Designing a nanobody against a DUF493 protein

The target is a DUF493 domain-containing protein from Flavobacteriales, and the sequence used here may be one domain of it.

Target sequence: MEEFEGLKVQLEQTDFPQVYFFKFIVPNKNDNVARVSALYSSDTQVQMKPSSSGKFISMSAKQVMLSADEIISIYKKASAIEGIISL

Starting nanobody (VHH): QVQLVETGGGSVQAGDSLTLSCAASERISSFDAVGWYRQVPGKEREPVAALRIADGITNYADSVEGRFTISRDNAKNTMYLRMSSLKPEDTAVYYCAAIRRRTSDSIYVYWGQGTQVTVSS

Folding the sequences together gives this model.
């Protein structure tokens, strides 16, 4: 499915390289923080904030992205995480 | 001021190989990423290959995957684009780029002057 086609078209209208802001919300389970963190380069700082109930974790990162396809690849990998919300 | 100087461009025949070099005035390890972009007159500049410095991960455009290789030699402060199995559609001006984070929201991008690659059939 081409679920990211609209985003790719939008991204291709911007200049690269650029800093891109990723924000994901994941269920608060042991391995989800590690799985989201692994999407990024080892030098990318990831900020985490639990929800008020503690059931979810908001995970934000700003990473230099070199092409639209590189951004789309991160969203595709993230989509494999059960219960993830991509913002 | 970071300076990037490309060399190695030229005219070749389809099927040939060519290696581009990009010498940097600073250590390659000081950047967050380095890469090659290309531009055909009348079209937007497009990514070709990129190398993330922290983890060494490479990324290639689909049109060049399996034919082009980005690499670096830290001792020489030089990055390379090895191009094999060249096709007429690879004809473009090739630019090297080095990227350094400025703030959490901004970057410095340093561009070389560009080097012409022309592939004849």
């Amino acid at each position: 499915m081409e679920e990211f086609e609209g985003l790719k078209v939008q991204l291709e209208q911007t200049d690269f390289p650029q800093v891109y802001f990723f924000k994901f919300i994941v269920p608060n389970k042991n391995d989800n923080v590690a799985r989201v963190s692994a999407l990024y380069s080892s030098d990318t700082q990831v900020q985490m904030k639990p929800s008020s109930s503690g059931k979810f974790i908001s995970m934000s990162a700003k990473q230099v992205m070199l092409s639209a396809d590189e951004i789309i690849s991160i969203y595709k990998k993230a989509s494999a995480i059960e219960g993830i919300i991509s913002l | 001021q970071v300076q990037l100087v490309e060399t190695g461009g030229g005219s070749v025949q389809a099927g040939d190989s060519l290696t581009l070099s990009c010498a940097a005035s600073e250590r390659i390890s000081s950047f967050d990423a380095v890469g090659w972009y290309r531009q055909v007159p009348g079209k937007e500049r497009e990514p070709v290959a990129a190398l993330r410095i922290a983890d060494g991960i490479t990324n290639y455009a689909d049109s060049v995957e399996g034919r082009f290789t980005i690499s670096r030699d830290n001792a020489k402060n030089t990055m390379y684009l090895r191009m094999s199995s060249l096709k007429p559609e690879d004809t473009a001006v090739y630019y090297c780029a080095a990227i350094r984070r400025r703030t959490s929201d901004s970057i410095y991008v340093y561009w070389g002057q560009g080097t012409q690659v022309t592939v004849s059939s």

The site on the target spans strand residues Gln18, Val19 and Lys62 through Met65, loop residues Phe16, Pro17, Ser41, Asp43, Leu66 and Ser67, and Glu70 in a helix. Residues are numbered sequentially along each chain, without an antibody numbering scheme.

All structures and shifts in binding described here are computed predictions, not measurements. Each variant is built from the reference, the best design so far, and compared with it.

Q: What does Asp32→Leu/Val109→Thr do to the starting nanobody?

A: The pair is predicted to strengthen binding and becomes the reference. In CDR1, Asp32 sits near the target's Asp43, an unfavorable meeting of negative charges, whereas Leu32 rests against target Val64. In CDR3, Thr109 gives up valine's contact with target Pro17. The nanobody shifts, and its Asp105 loses a salt bridge to target Lys62. Trading repulsion for hydrophobic contact plausibly helps, but neither change is tested alone.

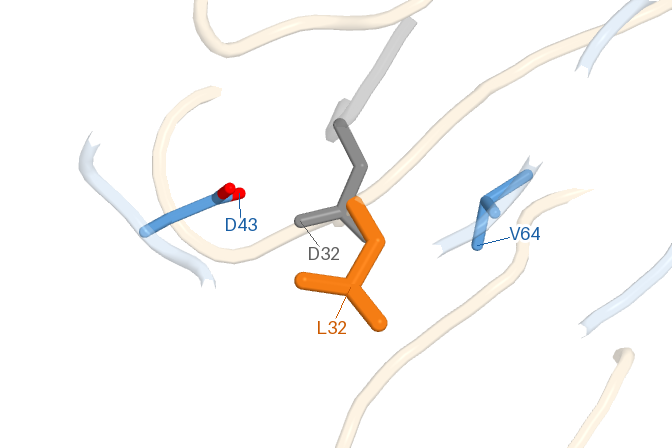
Asp32→Leu beside Asp43 and Val64, with the old side chain gray, the new one orange and target residues blue. Dashes in these pictures mark polar contacts in a single prediction; the text goes by what most predictions agree on, which may be fewer bonds.

Q: How does Ile107→Leu in CDR3 compare?

A: It ranks about level, so the reference stays. Both isomers lie against the target's Val19. The nanobody regains its Asp105 salt bridge to target Lys62, while its Leu32 and Ile99 leave target Val64, so gains and losses may cancel.

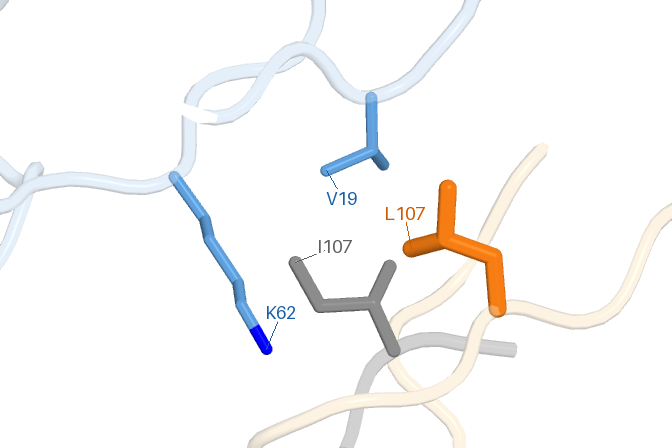
Ile107→Leu near target Val19 and Lys62.

Q: What about Leu32→Ile in CDR1?

A: This variant underperforms in silico, and leucine is kept. Either side chain reaches the target's Val64. Nanobody Arg101 loses touch with target Gln45, but that also happens in the preceding variant at no net cost, so the contacts leave the drop unexplained.

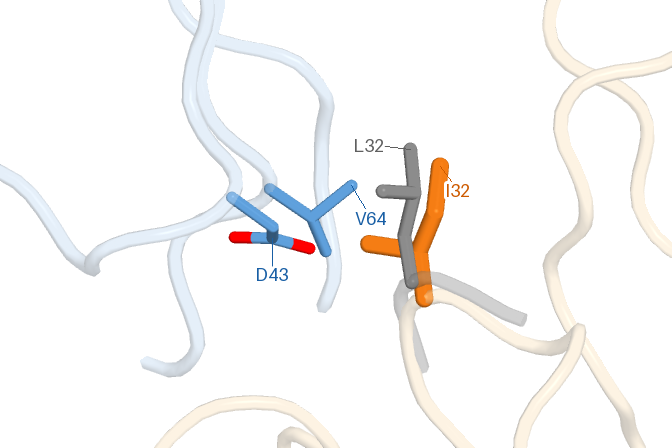
Leu32→Ile near target Asp43 and Val64.

Q: What happens with Arg52→Leu in CDR2?

A: It is predicted to weaken binding sharply, and no reliable bound arrangement emerges. Arg52 hydrogen-bonds to the target's Ser41 and Val64 backbone, lies along Leu66 and forms a salt bridge with Glu70. Leucine offers a hydrophobic surface but cannot make those polar bonds, which probably explains the loss.

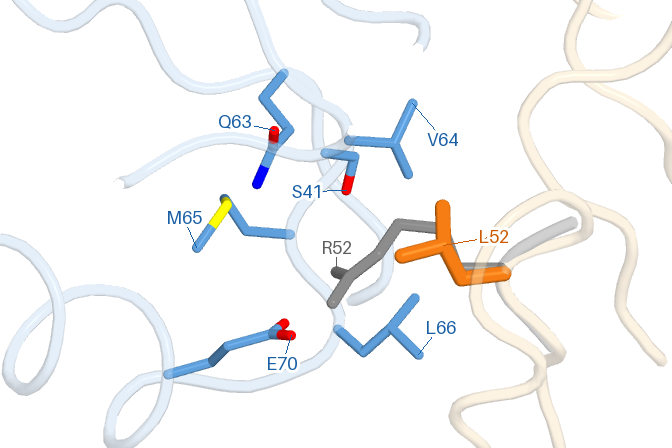
Arg52→Leu laid onto the reference pose, with target Ser41, Gln63 through Leu66 and Glu70.

Q: And Arg52→Gly?

A: Glycine also ranks far lower, with the nanobody's placement uncertain. Having no side chain, it supplies neither arginine's polar bonds nor its packing against target Leu66. This suggests that leucine's problem is missing chemistry rather than crowding.

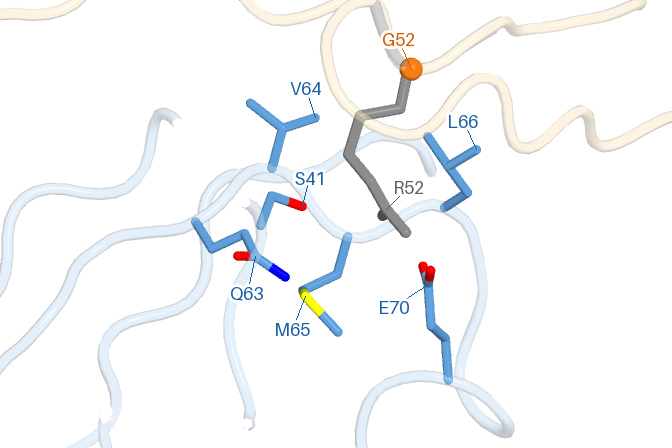
Arg52→Gly laid onto the reference pose, with target Ser41, Gln63 through Leu66 and Glu70.

Q: How does Arg52→Tyr/Ser104→Asp fare?

A: It ranks lower, and the reference stands. In a shifted pose, Tyr52 hydrogen-bonds to the target's Val64 backbone and Glu70 and packs against Val64, Leu66 and Glu70, but the salt bridge and the bond to Ser41 are gone. In CDR3, Ser104 only grazes target Gln45, and Asp104 finds no lasting partner. Tyrosine seems a partial stand-in for arginine, though either change could contribute to the decline.

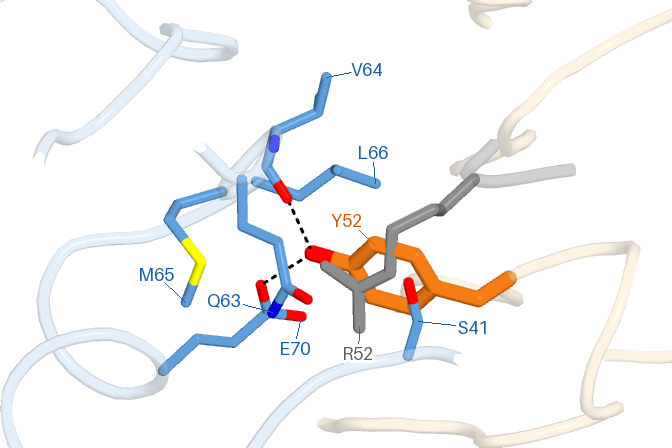
Arg52→Tyr among target Ser41, Gln63 through Leu66 and Glu70.

Q: What comes of Ala54→Gly/Arg101→Gln?

A: Predicted binding is essentially unchanged, and neither change is kept. In CDR2, removing alanine's methyl group leaves only a faint touch on the target's Asp43. In CDR3, Gln101 drops arginine's contact with target Gln45. New hydrogen bonds, from nanobody Tyr37 to the target's Phe16 backbone and from nanobody Asp55 to target Ser41, may compensate.

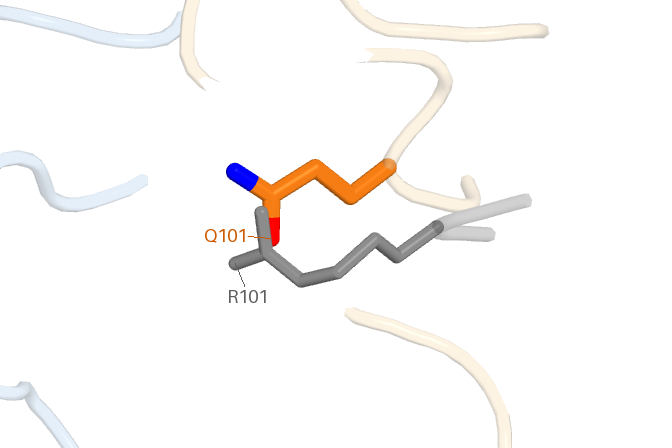
Arg101→Gln with the old binder laid onto the new pose and no target residue close enough to draw.

Q: What is the effect of Thr58→Ile in CDR2?

A: The ranking barely moves, so threonine stays. Both residues merely brush the target's Leu66, and the added hydrophobic surface probably has little to lie against.

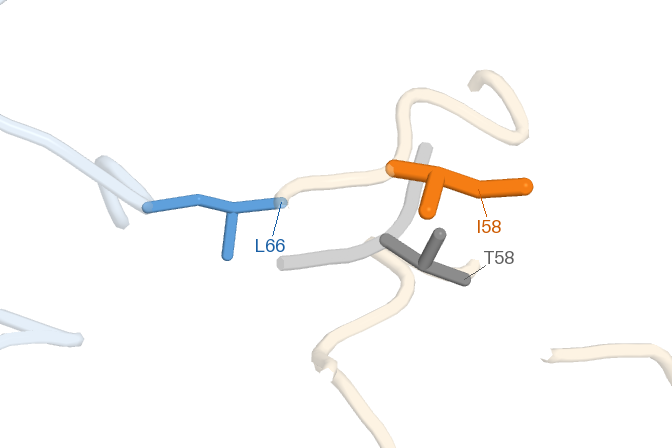
Thr58→Ile near target Leu66.

Q: How about Ile57→Phe/Thr58→Met, also in CDR2?

A: The pair performs like the reference in silico and is set aside. Phe57 keeps isoleucine's contact with the target's Leu66 and extends to Glu70, while Met58 loses even threonine's slight touch on Leu66. This edge of the interface appears to accept larger residues without rewarding them.

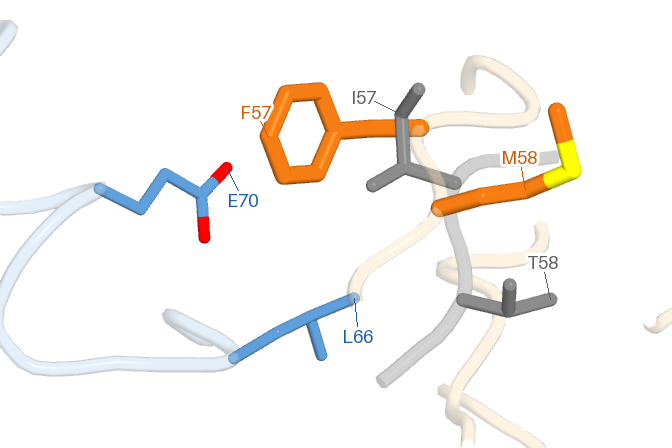
Ile57→Phe/Thr58→Met near target Leu66 and Glu70.

Q: Where does Ala54→His/Ser104→Asn land?

A: It ranks lower and yields no dependable model of the complex. In the reference, Ala54 sits against the target's Asp43, while Ser104 hardly reaches target Gln45. A histidine ring may be too large for alanine's place, although the asparagine cannot be cleared of blame.

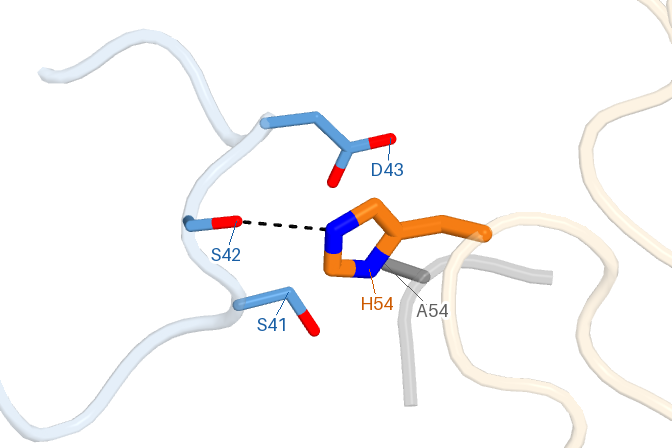
Ala54→His beside target Ser41, Ser42 and Asp43.

Q: What does Ala54→Lys do on its own?

A: Lysine is predicted to weaken binding greatly, leaving the docking unresolved. A positive charge might seem a natural partner for the target's Asp43, which Ala54 touches. Yet glycine is tolerated in its variant while histidine and lysine both accompany losses, suggesting that limited room matters more here than charge.

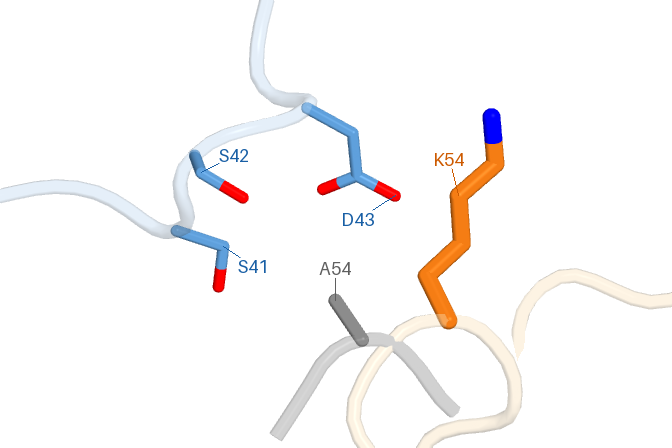
Ala54→Lys beside target Ser41, Ser42 and Asp43.

Q: What follows from Ile99→Phe in CDR3?

A: This variant outperforms the reference by a wide margin in silico and replaces it. Ile99 touches the target's Pro17 and Val64, and Phe99 keeps both while reaching Val19. Aromatic rings pack well against proline, and the larger side chain probably fills this hydrophobic patch better. The nanobody's framework also gains contacts, Tyr37 with target Pro17 and Pro47 with target Asp15.

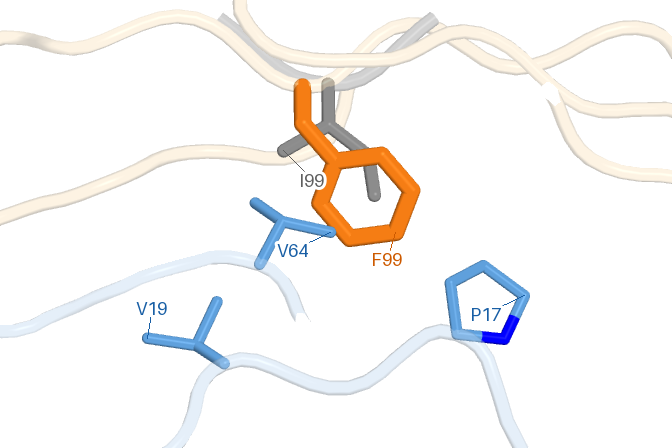
Ile99→Phe among target Pro17, Val19 and Val64.

Q: With Phe99 in place, what does Ile107→Leu do?

A: This time it is predicted to strengthen binding, and it is carried forward. Ile107 contacts the target's Val19, Lys62 and Val64, whereas Leu107 lies along Pro17, Gln18 and Val19. Nanobody Tyr37 gains a hydrogen bond to the target's Phe16 backbone, while nanobody Leu32 leaves target Asp43 and Val64. The same change is neutral beside Ile99, so Phe99 apparently reshapes the shared patch in a way that suits leucine.

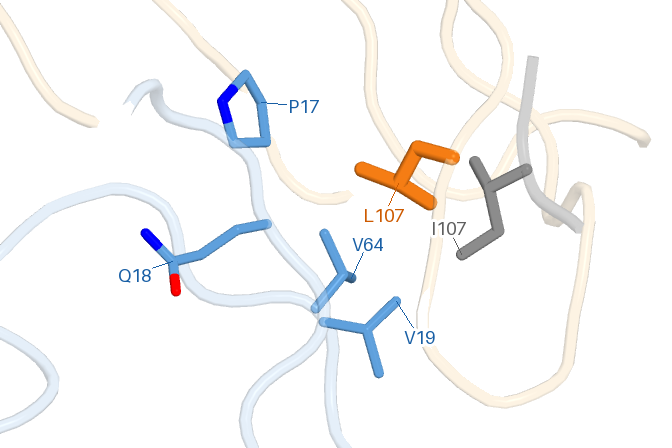
Ile107→Leu with the old binder laid onto the new pose, near target Pro17, Gln18, Val19 and Val64.

Q: How does Ala33→Ser/Leu107→Ser compare?

A: It falls far lower in the ranking, with no trustworthy pose. Ala33 in CDR1 only skims the target's Pro17, Val64 and Leu66, while Leu107 covers Pro17 through Val19. A small, polar serine would struggle to cover that stretch, making position 107 the likelier cause, though the pair cannot establish it.

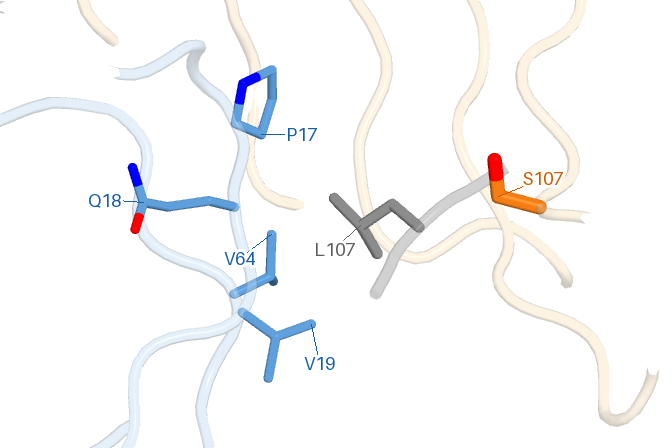
Leu107→Ser laid onto the reference pose, with target Pro17, Gln18, Val19 and Val64.

Q: And Leu107→Asn by itself?

A: It underperforms heavily in silico, so leucine remains. Asn107 still touches the target's Val19 but lets go of Pro17 and Gln18, and nanobody Ser104 loses a hydrogen bond to target Lys62. Because asparagine resembles leucine in shape but is polar, the result points to a need for hydrophobic character.

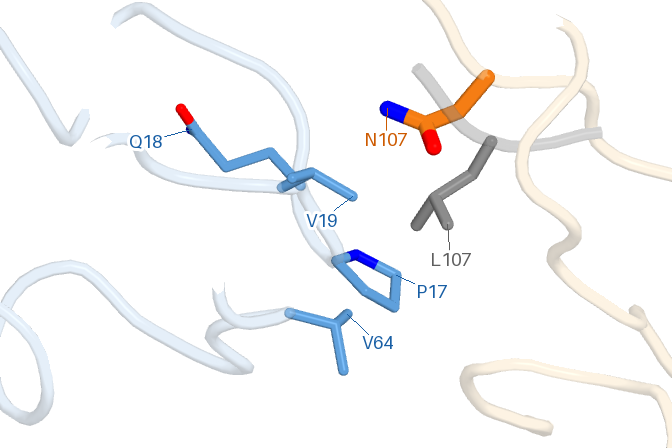
Leu107→Asn near target Pro17, Gln18, Val19 and Val64.

Q: What is the outcome of Arg52→Val/Arg101→Phe?

A: The pair is predicted to weaken binding severely, and the nanobody has no well-defined position. Valine cannot reproduce Arg52's hydrogen bond to the target's Val64 backbone or its salt bridge with Glu70. Arg101 only grazes target Val19 and Lys62. The earlier single changes at position 52 suggest that losing this arginine is enough, leaving the effect of Phe101 unknown.

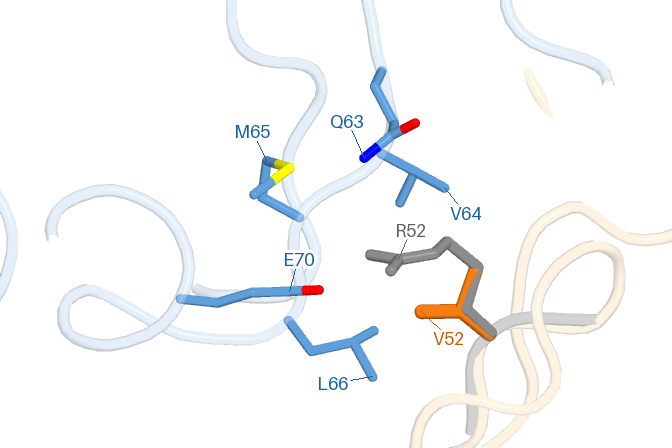
Arg52→Val laid onto the reference pose, with target Gln63 through Leu66 and Glu70.

Q: What happens with Phe99→Ile/Leu107→Tyr?

A: This combination ranks far lower. Ile99 touches the target's Pro17, as Phe99 does, but Tyr107 leaves Pro17 and Gln18 and lies against Val19 and Lys62. CDR2 also loses contacts with target Ser41, Asp43 and Leu66. Undoing the earlier gain at position 99 probably costs much, and a ring at 107 does not make up for it.

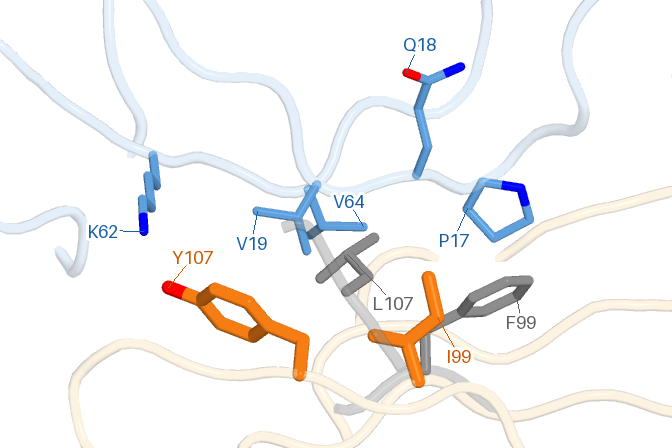
Phe99→Ile/Leu107→Tyr with the old binder laid onto the new pose, near target Pro17, Gln18, Val19, Lys62 and Val64.

Q: What about Phe99→Leu/Ser106→Ala?

A: The variant underperforms by a large margin in silico, and its bound structure is uncertain. Leucine replaces the ring resting on the target's Pro17, while alanine removes the hydroxyl from a CDR3 residue that scarcely meets target Val19. Together with the isoleucine results, this suggests that hydrophobicity alone is insufficient at position 99, though Ala106 may contribute.

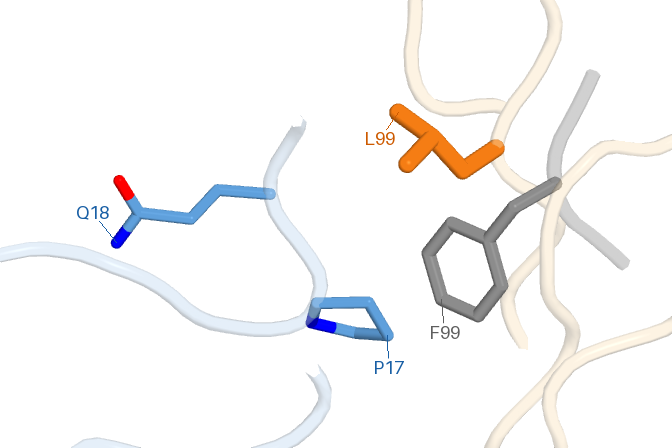
Phe99→Leu near target Pro17 and Gln18.

Q: How does Ile57→Met in CDR2 perform?

A: It ranks about the same, so the reference holds. Ile57 is only lightly in touch with the target's Leu66 and Glu70. Met57 settles against Leu66, but nanobody Ala50 loses its own contact there, so one contact may simply replace another.

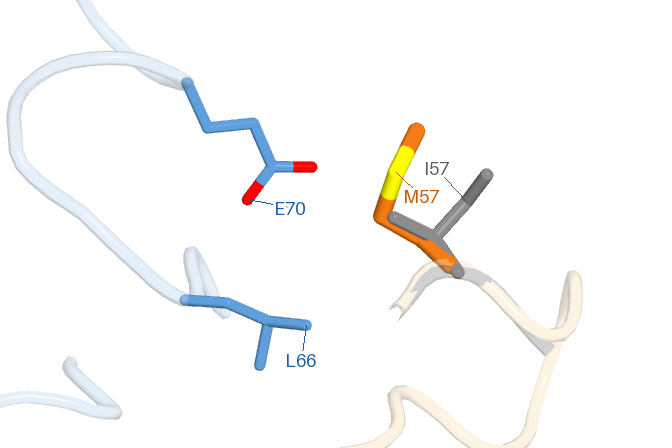
Ile57→Met near target Leu66 and Glu70.

Q: Which design is best overall?

A: The best carries Asp32→Leu/Ile99→Phe/Ile107→Leu/Val109→Thr. It ranks far higher than the starting nanobody, and its interface is predicted with confidence.

Final sequence: QVQLVETGGGSVQAGDSLTLSCAASERISSFLAVGWYRQVPGKEREPVAALRIADGITNYADSVEGRFTISRDNAKNTMYLRMSSLKPEDTAVYYCAAFRRRTSDSLYTYWGQGTQVTVSS

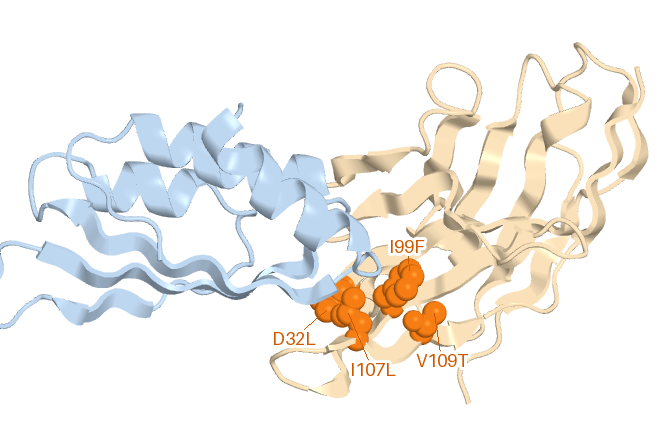
The whole final complex, with the target pale blue, the nanobody pale orange and side chains that differ from the start as orange spheres.

Q: What does this target want from a binder?

A: The predictions favor hydrophobic cover for the target's Pro17 through Val19, supplied by an aromatic phenylalanine at nanobody position 99 and, alongside it, leucine at 107. They also favor arginine at 52, which bonds to the target's Val64 backbone, packs against Val64 and Leu66 and pairs with Glu70. Position 54 appears to need a small side chain next to target Asp43. Leucine at 32 is preferred to isoleucine and, paired with Thr109, to the original aspartate, although it makes no steady contact in the final model.

Supporting contacts come from nanobody Tyr37 on the target's Phe16 backbone, Ala50 and Asn59 on target Leu66, Asp55 on target Ser41, and Ser104 and Asp105 on target Lys62. The hydrophobic replacements tried at 57 and 58 make little difference. The predictions argue against replacing Arg52, enlarging Ala54, exchanging Phe99 for a smaller aliphatic residue or putting a polar side chain at 107.